# Swapping side chains on a nanobody against a DUF1641 protein

The target is a DUF1641 domain-containing protein from Enterobacterales.

Target sequence: MPAADIDVMWTKLLKEDAGSRKMILEEIHELIRDGEIETAKGMLRTLIKVTCGFPAISNEVGRNSKSIMRMLSPDTDPGVKAFMAVVKAAERQSLKML

Starting nanobody, numbered sequentially along the chain: QVQLVESGGGLVQTGGSLRLSCAASGRTSSISAMGWFRQAPGKEREFVSSISKAGVVTFYANSVKGRFTISRDNAKNTVYLQMNSLKAEDTAVYYCAALTDPFGVWFDEKDYDYWGQGTQVTVSS

Backbone model:
Amino acid sequence: MPAADIDVMWTKLLKEDAGSRKMILEEIHELIRDGEIETAKGMLRTLIKVTCGFPAISNEVGRNSKSIMRMLSPDTDPGVKAFMAVVKAAERQSLKML
Amino acid sequence: QVQLVESGGGLVQTGGSLRLSCAASGRTSSISAMGWFRQAPGKEREFVSSISKAGVVTFYANSVKGRFTISRDNAKNTVYLQMNSLKAEDTAVYYCAALTDPFGVWFDEKDYDYWGQGTQVTVSS
Repeated sequence: MPAADIDVMWTKLLKEDAGSRKMILEEIHELIRDGEIETAKGMLRTLIKVTCGFPAISNEVGRNSKSIMRMLSPDTDPGVKAFMAVVKAAERQSLKML
Repeated sequence: QVQLVESGGGLVQTGGSLRLSCAASGRTSSISAMGWFRQAPGKEREFVSSISKAGVVTFYANSVKGRFTISRDNAKNTVYLQMNSLKAEDTAVYYCAALTDPFGVWFDEKDYDYWGQGTQVTVSS
């Protein structure tokens, strides 16, 4: 695997391979279960960025994209309901990409 | 900061097995993936295997696939490399490494932020 642009490599892997999307989502769920929320936020933010994009999540959960991006930034502590709504939306969007 | 300490290296005969361990300490909550790299004398350091923080996602170099298994124990912040069916070409210093960017390139050493001191594995015939 060449040392290519990170966005190019992850975009190809996650947009083109449903199995990889499922593995990353399972990783995020396990991180949440283990209380590793900062890592989960980072992986979730990047997953959204390289797959469906923040506008799709914004449309589904009814929050503007900037609010969602801030929720997933490392220095925030979002409400559990809002955070989990974004997690669920990202999961549904990732499954639609088949 | 993160510290990584490898153990389990040694001398083993062709066909034998070893289990390497890598204990992580310090700010381990920042780690998104851990991996193993190896360097034989006079060669470039090469990727061996990597594992995600929760353990769901793993990668292996083609040269070790089917023979090596990476795993982790989250309670101990420790990653293991079970090396079976060892060959002379597996002789190298094995380095544990940790990556903080959740979407870094897990088989590219340039994306790893923290490194152990290495442990020698020698496979003799």

Every structure and binding effect described here was computed, not measured.

## Round 1: Ala54→His

Predicted binding after Ala54→His was worse than that of the parent sequence, the best design so far. In the binder's CDR2 loop, Ala54 had hydrogen-bonded through its backbone to target Glu27 and nestled against Glu30 and Leu31. The variant could not be placed reliably, perhaps because a histidine ring is too bulky so close to that helix.

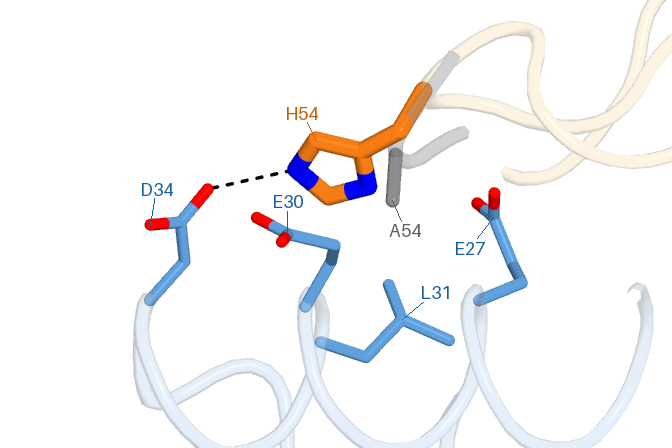
Ala54→His near target Glu27, Glu30 and Leu31, with the old side chain gray, the new one orange and target residues blue. The close-ups each come from a single predicted structure, whose polar contacts are dashed; the description keeps to bonds found in a majority of the models.

## Round 2: Phe107→Leu

Phe107→Leu, in CDR3, likely made the nanobody neither a tighter nor a looser binder. Phenylalanine had touched target Met1 and Met9, while leucine kept only Met9. The Met1 contact seemed dispensable, but with no gain, the parent sequence stayed.

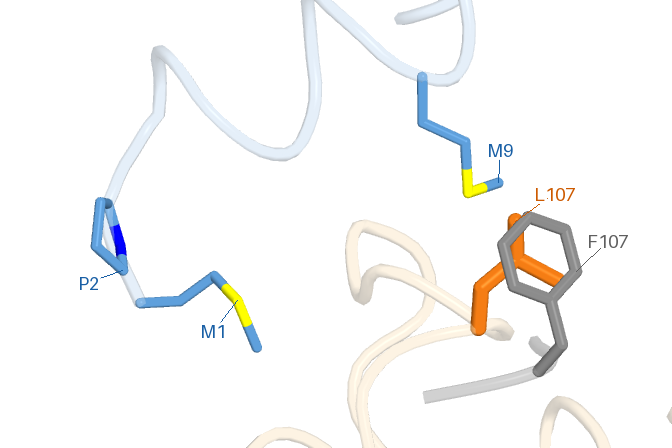
Phe107→Leu beside target Met1, Pro2 and Met9.

## Round 3: Val57→Pro

Under Val57→Pro, predicted affinity fell sharply. Val57, in CDR2, had rested on target Met23, and the variant had no dependable binding position. Proline removes a backbone NH and restricts the chain's shape, which may have distorted the loop.

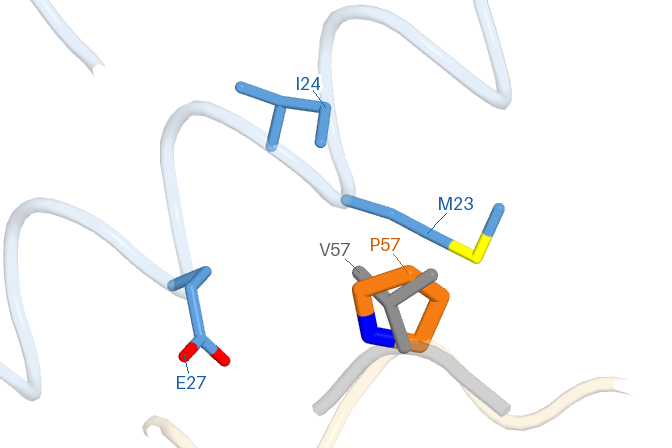
Val57→Pro near target Met23, Ile24 and Glu27, with the variant laid onto the earlier design's pose.

## Round 4: Ile31→Val/Lys53→Arg

Modelled binding after Ile31→Val/Lys53→Arg was weaker than the parent's. Ile31, in CDR1, had only grazed target Thr39. Lys53, in CDR2, had done much more, lying along target Leu31, forming a salt bridge with Glu36, and hydrogen-bonding to Thr39 and, through its backbone, Glu27.

The variant's placement was uncertain. Arginine keeps the charge, but its broad tip may have fitted poorly, though neither swap was tested alone.

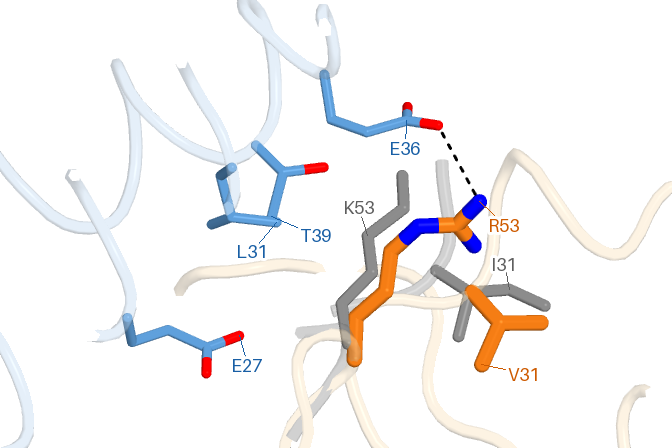
Lys53→Arg and Ile31→Val near target Glu27, Leu31, Glu36 and Thr39.

## Round 5: Val56→Lys

Val56→Lys was predicted to leave the grip about as tight as before, and it was not kept. Like valine, lysine at this CDR2 position leaned on target Glu26 and Glu27 and made a backbone hydrogen bond to Glu27. It lost target Met23, while binder Gly55 gained a backbone bond to Glu27. Despite the acidic neighbours, the new positive charge formed no salt bridge.

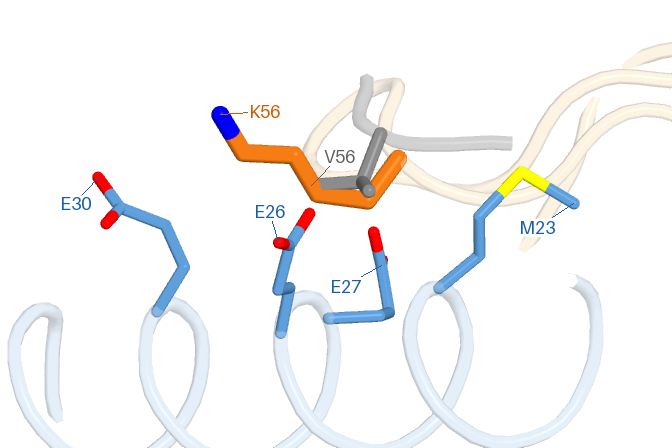
Val56→Lys among target Met23, Glu26, Glu27 and Glu30.

## Round 6: Val56→Ile/Asp101→Arg

Under Val56→Ile/Asp101→Arg, computed affinity rose, and this became the parent sequence. Ile56 kept valine's contacts with target Glu26 and Glu27 but lost Met23. In CDR3, Asp101 had hardly reached target Ile6, whereas Arg101 hydrogen-bonded to the backbone of target Ala4 and Ile6. Binder Arg72 and Lys76 also gained salt bridges to target Asp34 and Glu36, respectively.

Arginine's reach and hydrogen-bond donors suit exposed backbone carbonyls, a plausible source of the gain, but the swaps were not separated.

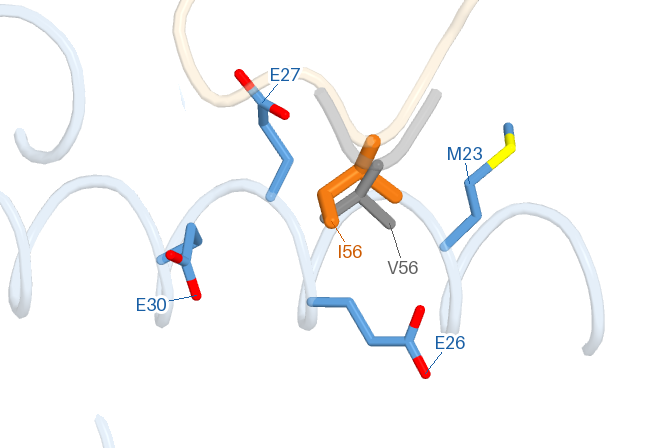
Val56→Ile beside target Met23, Glu26, Glu27 and Glu30.

## Round 7: Arg101→Pro

Binding after Arg101→Pro was predicted to be worse than the parent's. Proline made no lasting target contact and could not replace the bonds to the backbone of target Ala4 and Ile6. The salt bridges from binder Arg72 and Lys76 vanished, as did binder Phe103's contact with target Ile24. New contacts from binder Val105 and Trp106 apparently did not compensate.

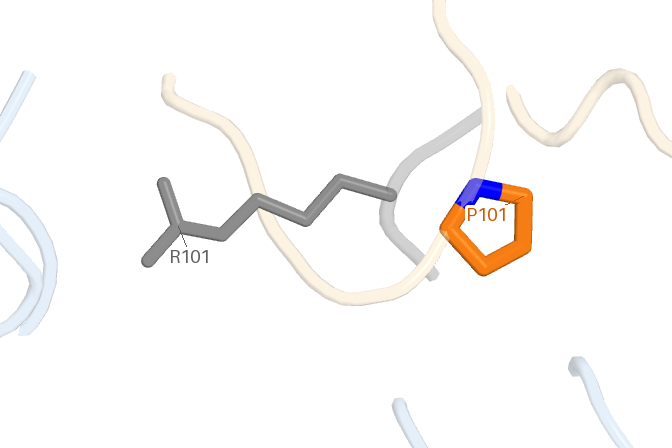
Arg101→Pro with the old binder laid onto the new pose and no target residue close enough to draw.

## Round 8: Ser52→Asp

Ser52→Asp likely made the nanobody a much looser binder. The hydroxyl of Ser52, in CDR2, had hydrogen-bonded to target Glu27, and the variant found no convincing pose. Aspartate probably removed a donor and set one negative charge against another, just where the loop gathered around that glutamate.

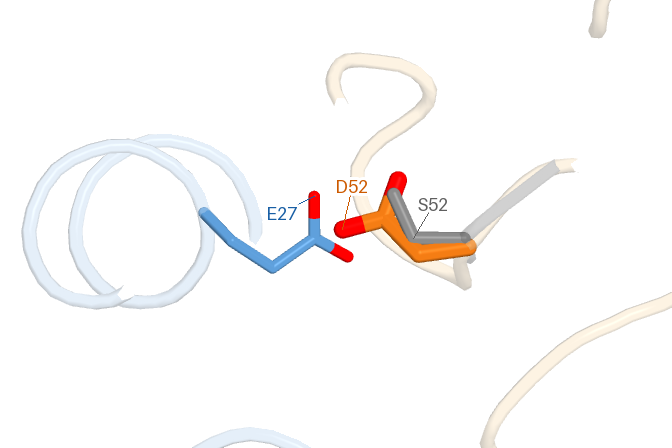
Ser52→Asp beside target Glu27, with the variant laid onto the earlier design's pose.

## Round 9: Ser52→Lys/Pro102→Gly/Phe107→Tyr

Under Ser52→Lys/Pro102→Gly/Phe107→Tyr, predicted affinity dropped steeply. In the parent, Ser52 had bonded to target Glu27, Pro102 in CDR3 had sat against target Asp5, Gly42 and Met43, and Phe107 had just brushed target Met9.

No trustworthy complex emerged. Lysine may have been too long for serine's place despite its favorable charge, and glycine may have cost both contact and loop stiffness. The blame could not be assigned to one swap.

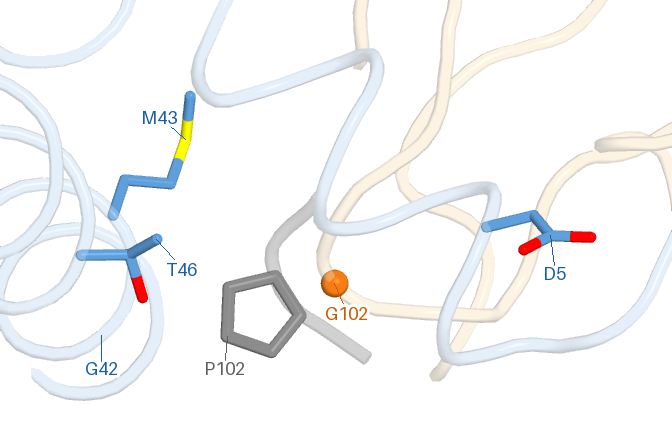
Pro102→Gly near target Asp5, Gly42, Met43 and Thr46.

## Round 10: Phe103→His

Predicted binding after Phe103→His fell below the parent's. Phe103, in CDR3, had filled a largely hydrophobic pocket formed by target Ile6, Trp10, Leu14, Ile24, Met43 and Thr46, while its backbone paired with that of target Asp5 and Asp7.

Histidine kept only Thr46, to which it hydrogen-bonded. The binder shifted and lost its Arg72 and Lys76 salt bridges. A polar ring was probably a poor match for such greasy surroundings.

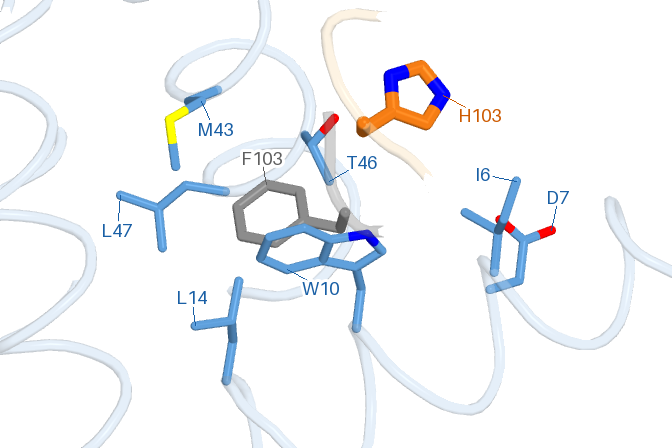
Phe103→His among target Ile6, Trp10, Leu14, Met43 and Thr46.

## Round 11: Ala54→Gly

Ala54→Gly likely made the nanobody a tighter binder, and it was carried forward. Glycine gave up alanine's contacts with target Glu30 and Leu31 but kept the backbone hydrogen bond to Glu27, and binder Gly55 added its own. Binder Lys76 lost its salt bridge to target Glu36. In this sequence, extra flexibility may have let CDR2 wrap more closely around Glu27.

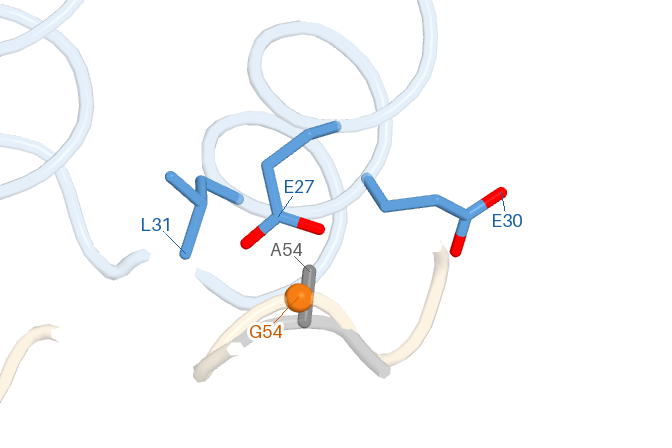
Ala54→Gly next to target Glu27, Glu30 and Leu31.

## Round 12: Val105→Asn

Under Val105→Asn, modelled affinity went up, giving a new parent sequence. Both side chains at this CDR3 position lay against target Asp7, so the local contacts did not explain the gain, although a polar amide may be more comfortable beside an acid.

Elsewhere, binder Phe59 gained target Met9 and Trp10, and binder Ser52 settled against target Glu27. Binder Arg101, Pro102 and Phe103 gave up some contacts with target Asp5 and Asp7.

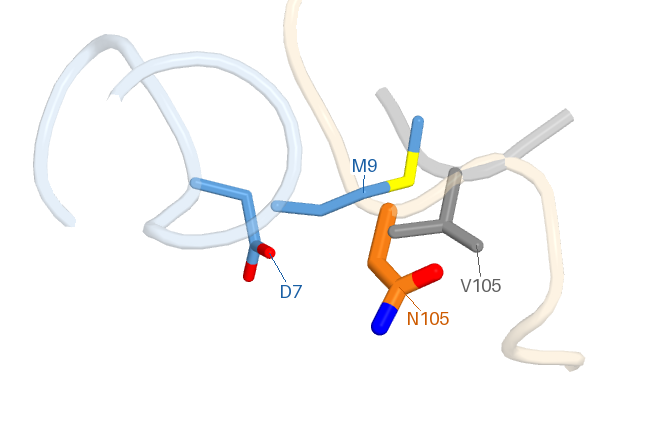
Val105→Asn near target Asp7 and Met9.

## Round 13: Trp106→Tyr

Computed binding after Trp106→Tyr was on par with the parent's, so tryptophan stayed. Either ring in this CDR3 position rested on target Trp10, suggesting that a smaller aromatic could do the job. Binder Arg101 and Pro102 regained contacts near the target's N-terminus, while binder Phe59 lost target Met9.

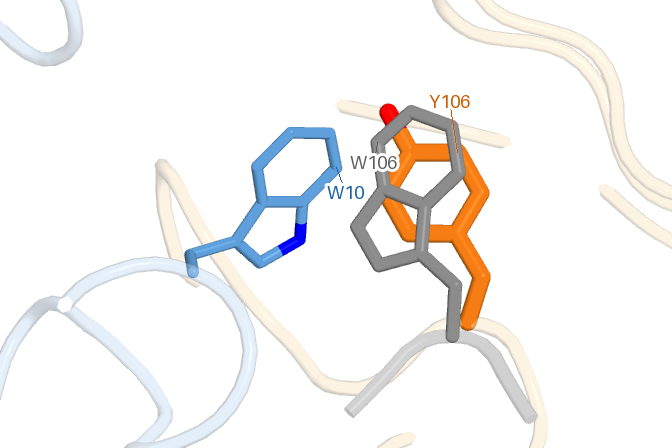
Trp106→Tyr against target Trp10.

## Round 14: Ser29→Asn/Phe59→Tyr/Phe103→Tyr

Ser29→Asn/Phe59→Tyr/Phe103→Tyr was predicted to loosen binding greatly. The binder shifted, and position 29 in CDR1 traded a faint touch on target Thr39 for one on Glu36. Position 59 in CDR2 moved from target Met9 and Trp10 to Leu13.

Tyr103 left the pocket that phenylalanine had filled, only skimming target Ile6, Arg45 and Thr46. The cost of burying a hydroxyl there would fit the histidine result, but the other swaps could also have contributed.

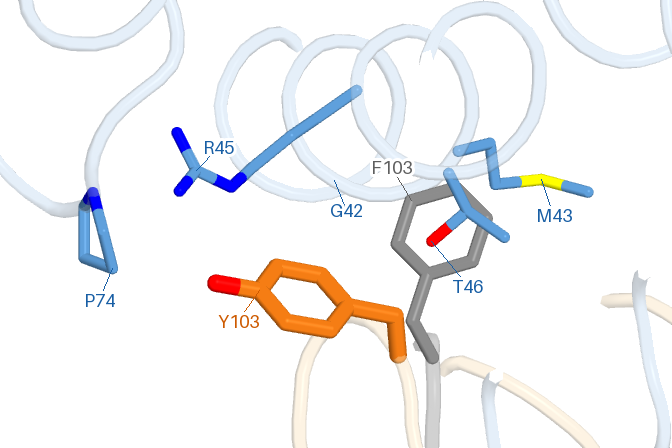
Phe103→Tyr near target Gly42, Met43, Arg45 and Thr46, with the old binder laid onto the new pose.

## Round 15: Ser32→Asn/Gly54→Ala

Under Ser32→Asn/Gly54→Ala, predicted affinity went down. Asn32, in CDR1, hydrogen-bonded to target Thr39, which serine had scarcely touched. Ala54 kept the backbone bond to target Glu27 and recovered Glu30 and Leu31.

Elsewhere, binder Val57 gained target Ile24 and Phe59 traded target Met9 for Leu13, while Phe103 lost target Ile6 and Lys76 lost a salt bridge to target Asp34. The decline agreed with round 11's preference for glycine, but the pairing left its cause open.

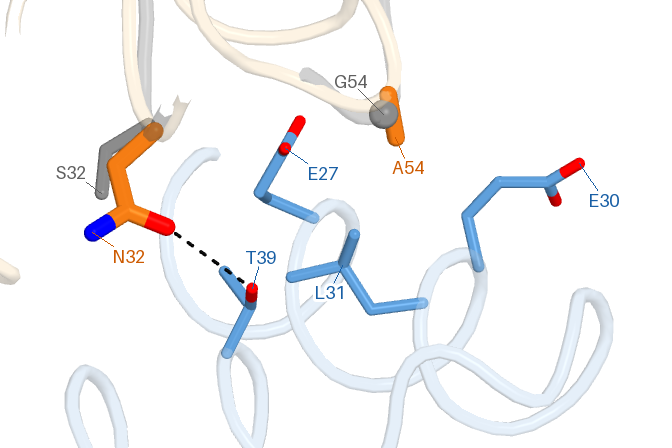
Gly54→Ala and Ser32→Asn near target Glu27, Glu30, Leu31 and Thr39.

## Round 16: Ser32→Asn/Phe103→Met/Trp106→Tyr

Binding after Ser32→Asn/Phe103→Met/Trp106→Tyr was expected to roughly match the parent's, and the set was not kept. Asn32, like serine, only grazed target Thr39, and Tyr106 stayed on target Trp10.

Met103 reached all of phenylalanine's pocket partners except target Leu14, and its backbone paired with target Asp5 as well as Asp7. Binder Arg101 gained a salt bridge to that same Asp7. The pocket seemed to accept a flexible hydrophobic chain in place of a ring.

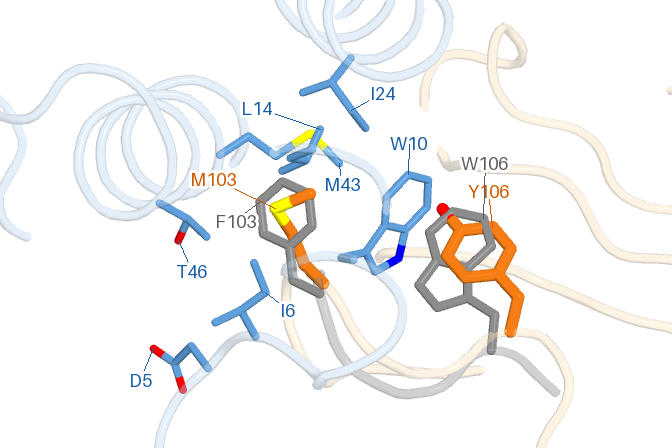
Phe103→Met and Trp106→Tyr near target Ile6, Trp10, Ile24, Met43 and Thr46.

## Round 17: Gly54→Asn/Arg101→Ile/Asn105→His

Gly54→Asn/Arg101→Ile/Asn105→His likely made the nanobody a far looser binder. Asn54 retained the backbone bond to target Glu27, touched Glu30 and hydrogen-bonded to Asp34. Ile101 lost arginine's bond to the backbone of target Ala4 and found no stable partner. His105 lay on target Met9 instead of Asp7.

The loss of arginine echoed round 7, and crowding at position 54 was also possible, but neither was isolated.

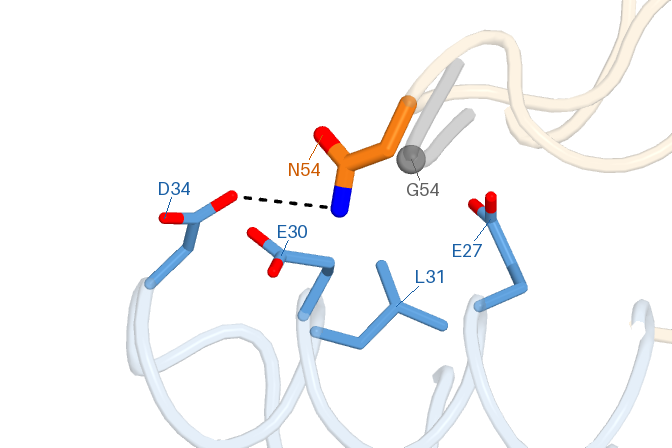
Gly54→Asn beside target Glu27, Glu30, Leu31 and Asp34.

## Round 18: Gly54→Ala/Pro102→Val/Phe103→Met

Under Gly54→Ala/Pro102→Val/Phe103→Met, predicted affinity rose, and all three swaps were kept. Ala54 again added target Glu30 and Leu31 to its backbone bond with Glu27. Val102 spread across target Thr39, Gly42 and Met43, where the parent's proline had reached only Met43.

Met103 held target Trp10, Ile24, Met43 and Thr46 but not Ile6 or Leu14, and its backbone bonded to Trp10 instead of Asp7. Binder Ile56, Val57 and Phe59 gained target Met23, Ile24 and Leu13, respectively.

Alanine and methionine had each appeared in rounds without a gain, so valine or the combination may have been responsible. The better choice at position 54 seemed to depend on the rest of the sequence.

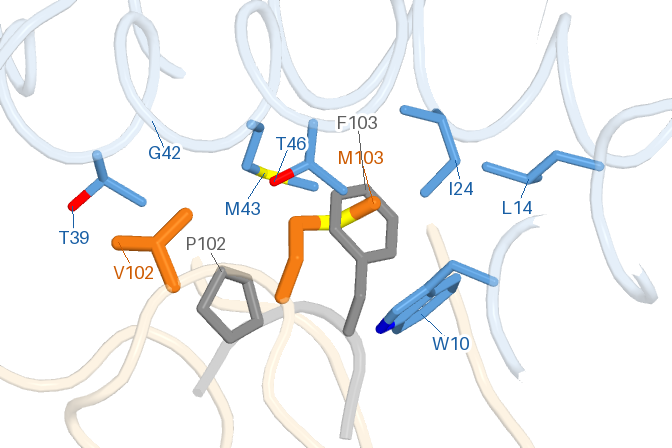
Phe103→Met and Pro102→Val near target Trp10, Ile24, Thr39, Gly42, Met43 and Thr46.

## The final design

Round 18 gave the best design overall, with a confidently modelled interface and far better predicted binding than the start. It carried Val56→Ile/Asp101→Arg/Pro102→Val/Phe103→Met/Val105→Asn, with position 54 back at its original alanine.

Final sequence: QVQLVESGGGLVQTGGSLRLSCAASGRTSSISAMGWFRQAPGKEREFVSSISKAGIVTFYANSVKGRFTISRDNAKNTVYLQMNSLKAEDTAVYYCAALTRVMGNWFDEKDYDYWGQGTQVTVSS

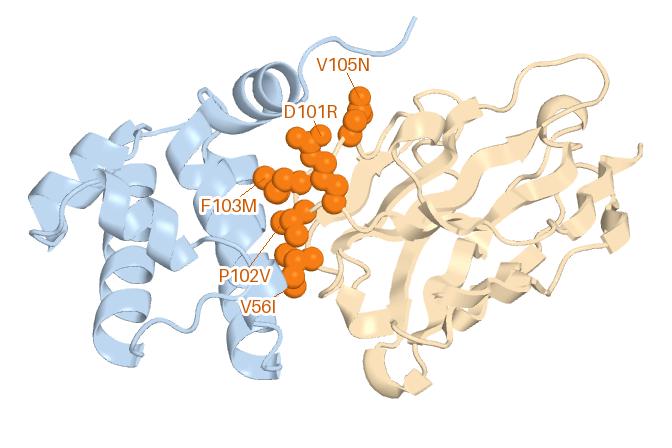
The final complex, with the target pale blue, the binder pale orange and side chains that differ from the start as orange spheres.

## What this target wants

The predictions favor a CDR2 that surrounds target Glu27 with hydrogen bonds, from the side chain of binder Ser52 and the backbone at 53, 54 and 56. They favor a small alanine or glycine at 54 and a lysine at 53 to reach target Glu36. Binder Ile56, Val57 and Phe59 supply hydrophobic cover for target Met23, Ile24, Trp10 and Leu13.

In CDR3, they favor a nonpolar phenylalanine or methionine at 103, seated among target Trp10, Ile24, Met43 and Thr46. The best design flanked it with Val102 against the target helix and Gly104, whose backbone bonded to target Trp10. Arginine was preferred at 101 and asparagine at 105, though their final contacts, with target Ile6 and Met9 respectively, did not show why. Position 106 accepted either aromatic tried, and 107 tolerated leucine.

The predictions argue against aspartate at 52, histidine at 54 or 103, and proline at 57 or 101. Lysine at 52, arginine at 53, asparagine at 54, isoleucine at 101, glycine at 102 and tyrosine at 103 also deserve caution, although each fared poorly only in combination with other swaps.